An ACB domain-containing protein posed a mixed chemical problem for a nanobody. The site, built from helices and loops, set leucines and aromatic rings beside arginines and a lysine, so a binder had to cover greasy surface without stranding charged groups. All structures and outcomes here were computed, and none was measured in the laboratory.

Target: MRFERATKRAFELPTRPSNEKLLEMYALYKQANDGDCEGKPRGGLRERAKWKAWKSVAGTTKAEAMERYCEIVDTLMG

Starting nanobody: QVQLQESGGGLVQAGGSLRLSCAASGSGLSFLFYGWYRQAPGKQREFVAISFDPETEYAGSVKGRFTISRDNAKNTVYLQMNSLEPEDTAVYYCNVDFFIPDYWGQGTQVTVSA

Modelled complex:
């Protein structure tokens, strides 16, 4: 519920976050939905950046990833 | 609810130049990656260029000839295509990426005559 609402609100942020913050949101979103990043980075700049960000949160539980994602969105909404 | 509209395609002679534009509209305009892809008849869609400001990456076949740029204030990404060759003939698609879902434009035709 809270996590689902936060993913929708992420498309309505009042200002553009830094690239680092956007990658953190991506990483937590992937961890919350798919768990730990596995395998090797493949592809170009986009795929490598996303892989690295997702890998950096490996070991975070899905529940903790959801909570952290929601906290980031709440903070960015102000 | 992001909509993408490409423009700037057309017919050009080999050696010529075109500048493609892709304007994003709608809510949620905080994108990490802006990219260009192309699809020639009978081929799979292939990567052309991507911007993760300030970093950029190009397909080897277009490096040195094509330049990607973006204007975050206008939510627009551009592809400057110089020294065009007949092999560059394709429908060119822009792509923007927050994470999920991806957004794609409808494409703009580029035709390079010998």
């Amino acid at each position: 519920m809270r996590f689902e609402r936060a993913t929708k609100r992420a498309f309505e942020l009042p200002t553009r976050p830094s690239n680092e913050k956007l990658l953190e949101m991506y990483a937590l979103y992937k961890q919350a939905n798919d768990g730990d990043c596995e395998g090797k980075p493949r592809g170009g700049l986009r795929e490598r950046a996303k892989w690295k960000a997702w890998k950096s949160v490996a070991g975070t539980t899905k529940a903790e990833a959801m909570e952290r994602y929601c906290e980031i969105v709440d903070t960015l909404m102000g | 609810q992001v909509q993408l509209q490409e423009s700037g395609g057309g017919l050009v002679q080999a050696g010529g130049s075109l500048r493609l534009s892709c304007a994003a509209s709608g809510s949620g305009l905080s994108f990490l990656f802006y990219g260009w892809y192309r699809q020639a008849p009978g081929k799979q869609r292939e990567f052309v260029a991507i911007s993760f400001d300030p970093e950029t990456e190009y397909a080897g076949s277009v490096k040195g000839r094509f330049t990607i740029s973006r204007d975050n204030a206008k939510n627009t990404v551009y592809l400057q295509m110089n020294s065009l060759e007949p092999e560059d003939t394709a429908v060119y698609y822009c792509n923007v990426d927050f994470f999920i879902p991806d957004y794609w434009g409808q494409g703009t035709q580029v035709t390079v005559s010998a």

Numbering runs sequentially along each chain, without an antibody scheme. Every substitution was in the nanobody, and each candidate was made from the current lead, initially the starting design, and compared with it.

## Candidate 1

F33→L, D97→Y and F98→L gave a poorer predicted binder, with no reliable pose. In the lead, F33 in CDR1 lay against the target's R46, A49 and K50. In CDR3, D97 formed salt bridges with the target's R46 and K50, and F98 covered its A10, F11 and L22. Removing two rings and a charge together left the cause uncertain.

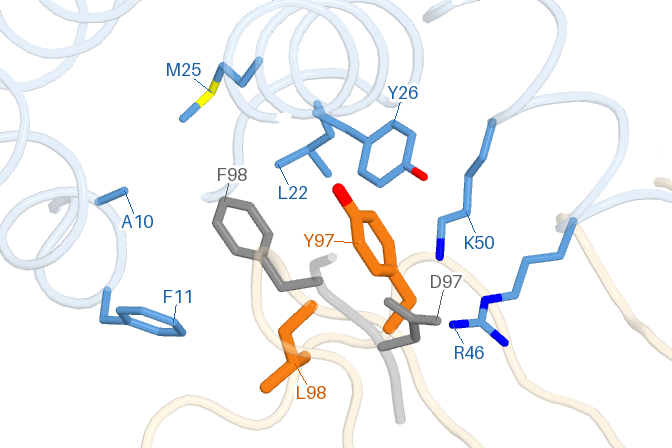
F98→L and D97→Y near the target's F11, R46 and K50, with old side chains gray, new ones orange and target residues blue. Dashes in these pictures mark polar contacts in a single prediction; the text goes by what most predictions agree on, which may be fewer bonds.

## Candidate 2

G28→D, D102→L and Y103→F were predicted to be harmless, and the lead stayed. Position 28 lost a backbone hydrogen bond to the target's F11, while F103 settled against that ring and the binder's S30 against the target's R16. These gains may have offset the loss.

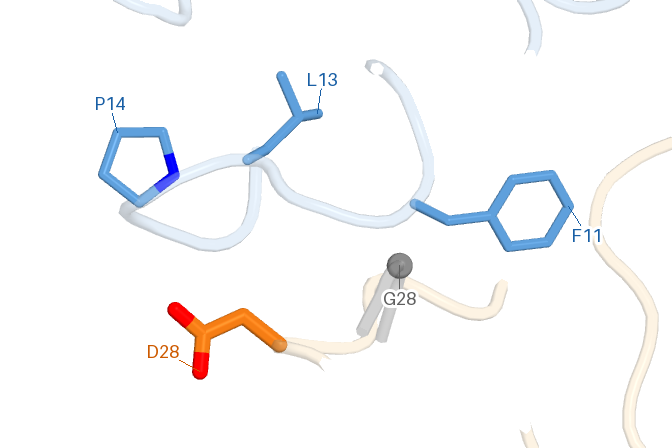
G28→D beside the target's F11, L13 and P14, with the old binder overlaid on the new pose.

## Candidate 3

With S27→G, G28→H and D97→P, the nanobody was predicted to bind worse, and its placement was uncertain. Proline could not reproduce aspartate's salt bridges to the target's R46 and K50, though the CDR1 changes beside the target's F11 may also have mattered.

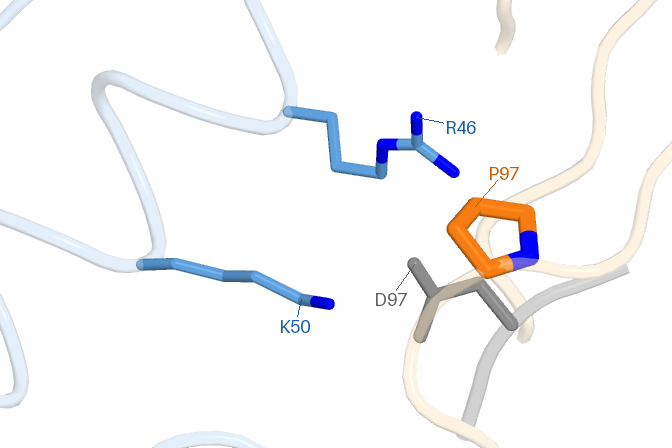
D97→P near the target's R46 and K50, with the variant overlaid on the earlier pose.

## Candidate 4

F52→H, E57→W and F99→V were predicted to be harmful and yielded no dependable complex. In CDR2, F52 had spanned the target's N19, L23 and L45, and E57 had bonded to the L45 backbone and paired with R48. F99 had rested on the target's Y26, Y29 and Y69. Any of these could have been disturbed.

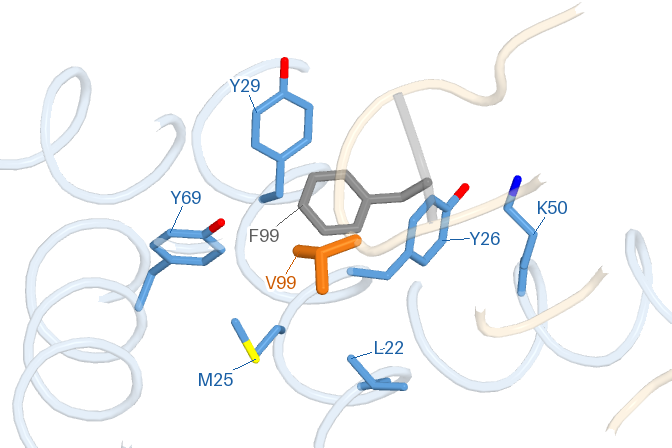
F99→V near the target's Y26, Y29 and Y69.

## Candidate 5

F52→L, T56→I and F98→L left predicted binding about unchanged, so the lead stood. The leucines covered less than the rings had: L52 kept the target's N19 and L98 its F11. Position 56 still only grazed the target's L45, which the binder's F33 now reached. Neither replaced ring appeared essential.

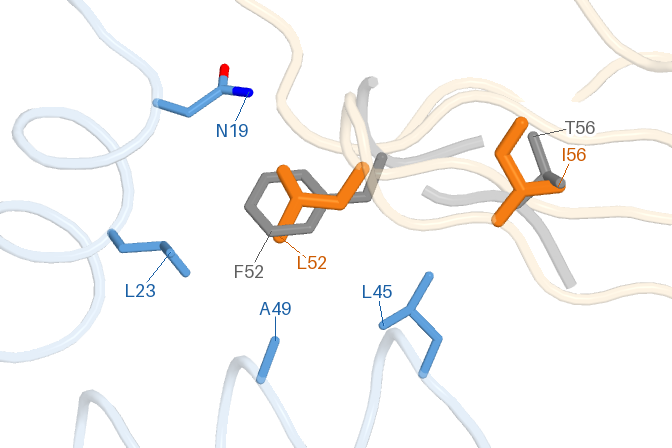
F52→L and T56→I near the target's N19, L23 and L45.

## Candidate 6

S27→A, I50→L and F52→R produced a poorer predicted binder that could not be placed with confidence. The binder's I50 had packed against the target's L45 and R46. Arginine at 52 would bring charge toward the target's L23 and L45, a plausible but unisolated cost.

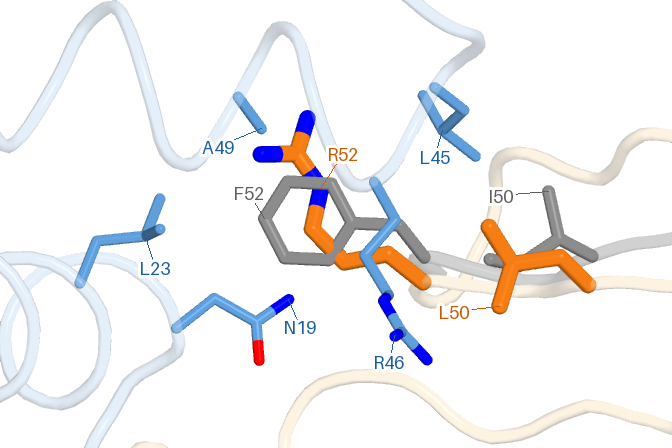
F52→R and I50→L near the target's L23, L45 and R46.

## Candidate 7

E57→Q, D97→Q and F99→W made no appreciable predicted difference and were not retained. Q57 lost the salt bridge to the target's R48 but kept the bond to its L45 backbone. Q97 hydrogen-bonded to the target's R46 and K50, suggesting that a neutral amide could stand in for the acid. W99 added contact with the target's T7.

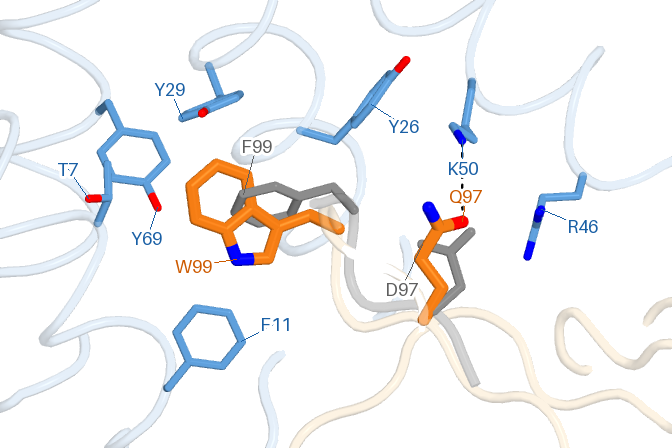
F99→W and D97→Q among the target's Y26, Y29, R46 and K50.

## Candidate 8

The combination of F33→G, D53→L and E55→D was predicted to bind worse, and no convincing pose emerged. Glycine removed the ring that had covered the target's R46, A49 and K50. The CDR2 changes, beside the target's N19 and L45, could also have contributed.

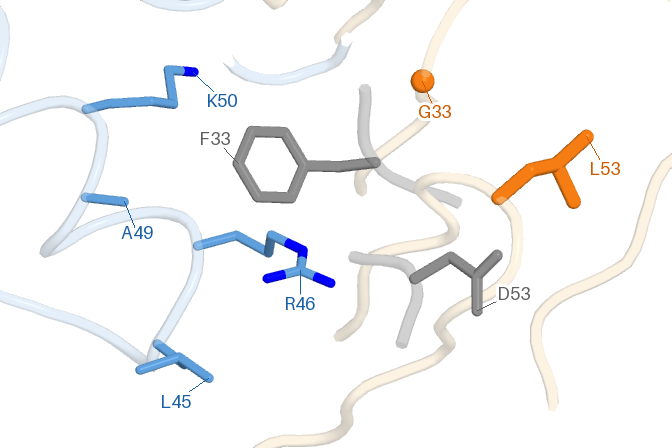
F33→G and D53→L, shown with the target's L45, R46, A49 and K50.

## Candidate 9

F31→I, F52→L and N95→Q gave a better predicted binder, which became the current lead. I31 preserved a backbone hydrogen bond to the target's R16. L52 packed only on the target's L45, and Q95 lost the hydrogen bond to its R46. These thinner contacts did not explain the gain.

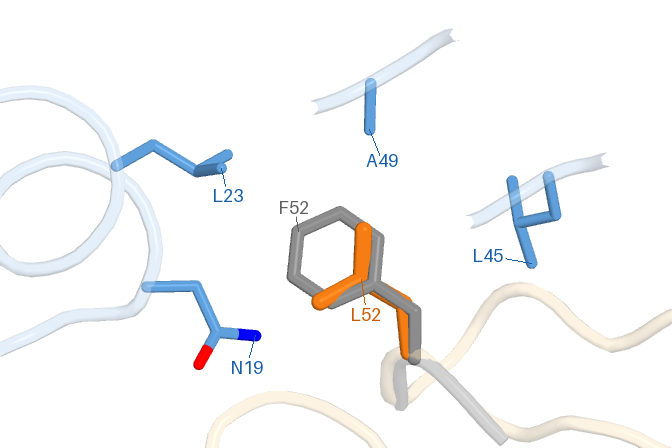
F52→L near the target's N19, L23 and L45.

## Candidate 10

G28→F, D97→W and D102→W were predicted to be harmful. In this lead, D97 paired with the target's R46 and K50, and D102 also with R46. W97 packed against both and the target's Y26, while W102 found no stable partner and F28 merely brushed the target's L13. Bulk apparently compensated poorly for the lost salt bridges.

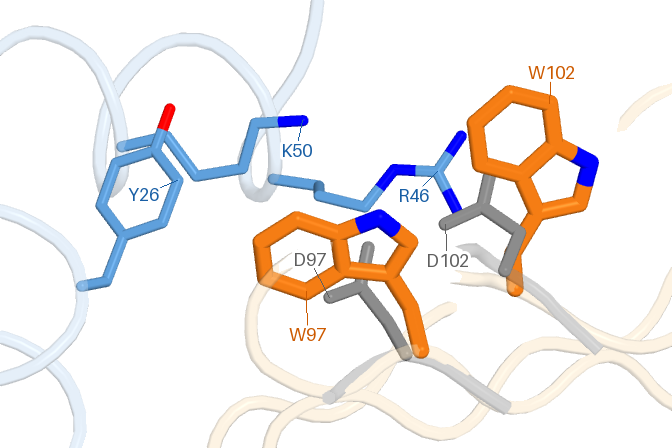
D97→W and D102→W near the target's Y26, R46 and K50.

## Candidate 11

After L52→R, D53→Y and F99→I, the nanobody was predicted to bind far worse and had no trustworthy pose. Arginine again replaced a nonpolar partner of the target's L45. D53 had bonded through its backbone to the target's N19, and F99 had by now shifted onto the target's A10, F11, M25 and Y26. The effects could not be separated.

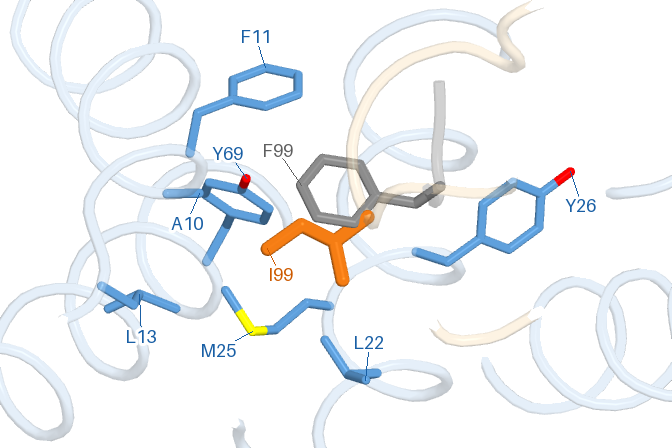
F99→I near the target's A10, F11, M25 and Y26.

## Candidate 12

L32→I, E55→P and F99→G made a far better predicted binder, the new lead. I32 held the target's L22 and L23 but released N19, which the binder's L52 picked up. P55 maintained packing on the target's L45, and F33 gained its L23 and A49. G99 exchanged aromatic packing for a backbone hydrogen bond to the target's K50. Glycine's flexibility may have allowed this, although credit belonged to the set.

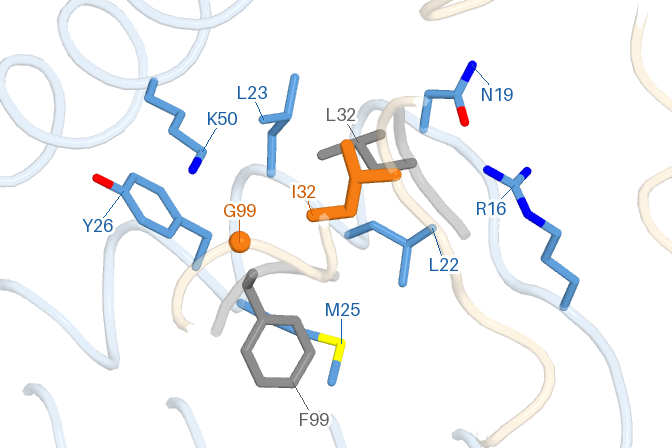
F99→G and L32→I near the target's L22, L23, Y26 and K50.

## Candidate 13

L52→N, P54→Q and E57→Q were predicted to be very harmful, leaving the pose unresolved. P54 had made no lasting contact, and Q57 had been tolerated in candidate 7. Suspicion therefore fell on the polar replacement for L52, which had packed on the target's N19, though losing proline might also have loosened CDR2.

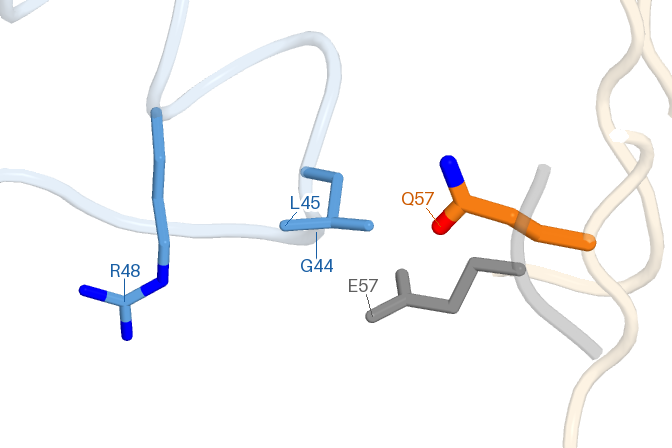
E57→Q beside the target's G44, L45 and R48.

## Candidate 14

L29→K, T56→K and G99→M gave a far poorer predicted binder. K29 reached the target's P14, T15 and R16, and K56 hardly met its L45. M99 packed on the target's M25, Y26 and Y69 in place of the backbone bond to K50, while the binder's F33 lost the target's L23 and A49. Those losses, or extra positive charge facing a basic site, may have outweighed the new contacts.

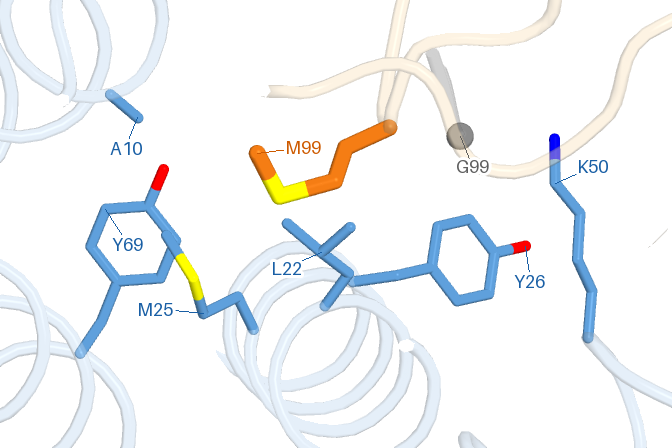
G99→M near the target's M25, Y26, K50 and Y69.

## Candidate 15

L29→A and P101→S were predicted to be helpful and were carried forward. Where L29 had lacked a steady partner, A29 packed on the target's R16 and bonded to it through the backbone. S101 only skimmed the target's F11. The binder's S27 and S30 gained hydrogen bonds to the target's F11 and A10 backbone, and Y37 gained one to R46. CDR1 seemed better seated, despite losing some packing on the target's L22 and L23.

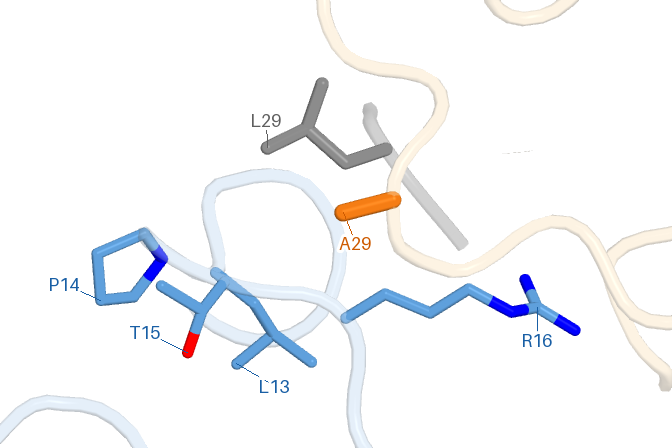
L29→A beside the target's L13, P14, T15 and R16.

## Candidate 16

With S30→L, L52→H and P55→W, the design was predicted to bind far worse. L30 packed on the target's A10, F11 and L22 but lacked the hydroxyl to bond to the A10 backbone, and the binder's A29 lost its bond to the target's R16. H52 touched the target's N19, L23 and L45 without the backbone bond to N19, while W55 scarcely reached L45. Added packing apparently failed to repay the hydrogen bonds.

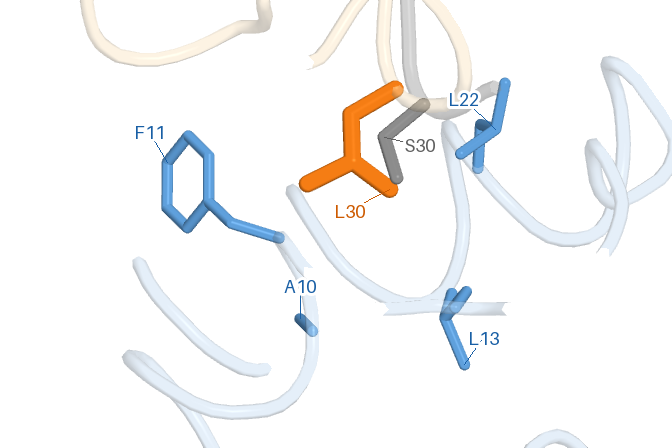
S30→L near the target's A10, F11 and L22.

## Candidate 17

F33→Y, T56→V and S101→G yielded a far poorer predicted binder with no credible pose. Positions 56 and 101 had been peripheral, whereas F33 lay against the target's L45, R46, A49 and K50. A hydroxyl may have fitted badly there, although glycine could also have unsettled CDR3.

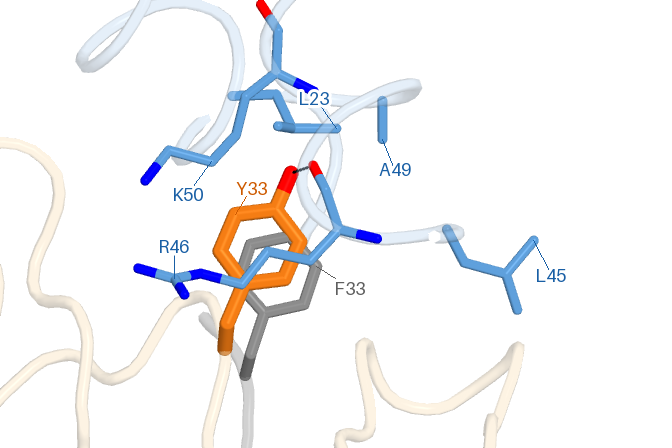
F33→Y near the target's L45, R46, A49 and K50.

## The final design and its site

Candidate 15 was the best overall, a far better predicted binder than the start, with a confidently modelled interface. It carried L29→A, F31→I, L32→I, F52→L, E55→P, N95→Q, F99→G and P101→S.

Final nanobody: QVQLQESGGGLVQAGGSLRLSCAASGSGASIIFYGWYRQAPGKQREFVAISLDPPTEYAGSVKGRFTISRDNAKNTVYLQMNSLEPEDTAVYYCQVDFGISDYWGQGTQVTVSA

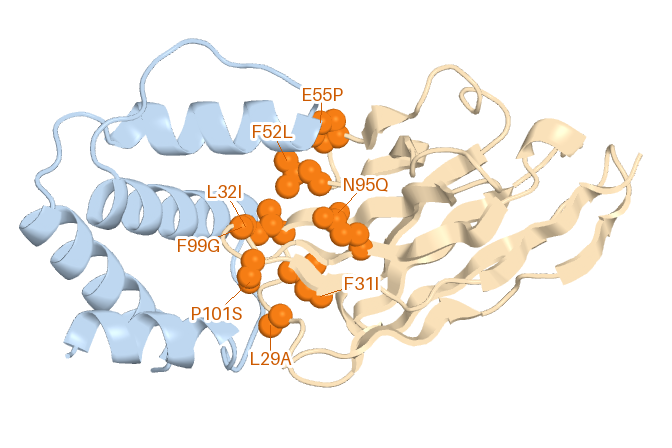
The final complex, with the target pale blue, the binder pale orange and side chains that differ from the start as orange spheres.

The predictions favored small residues at binder positions 27, 29 and 30, hydrogen-bonding along the target's A10, F11 and R16. They favored nonpolar cover for the target's L22, L23 and L45, supplied by the binder's I32, F33, I50, L52 and P55. The target's R46 and K50 were best met by polar partners: the binder's Y37, Q95, D97 and the backbone of G99. The binder's F98 and I100 covered the target's F11, Y26 and Y29.

Because substitutions came in groups, the cautions remained inferences. The predictions favored keeping phenylalanine at 33 and an acid or amide at 97. They argued against polar or charged side chains at 52, and against trading hydrogen bonds for bulk at 30, 97 or 99.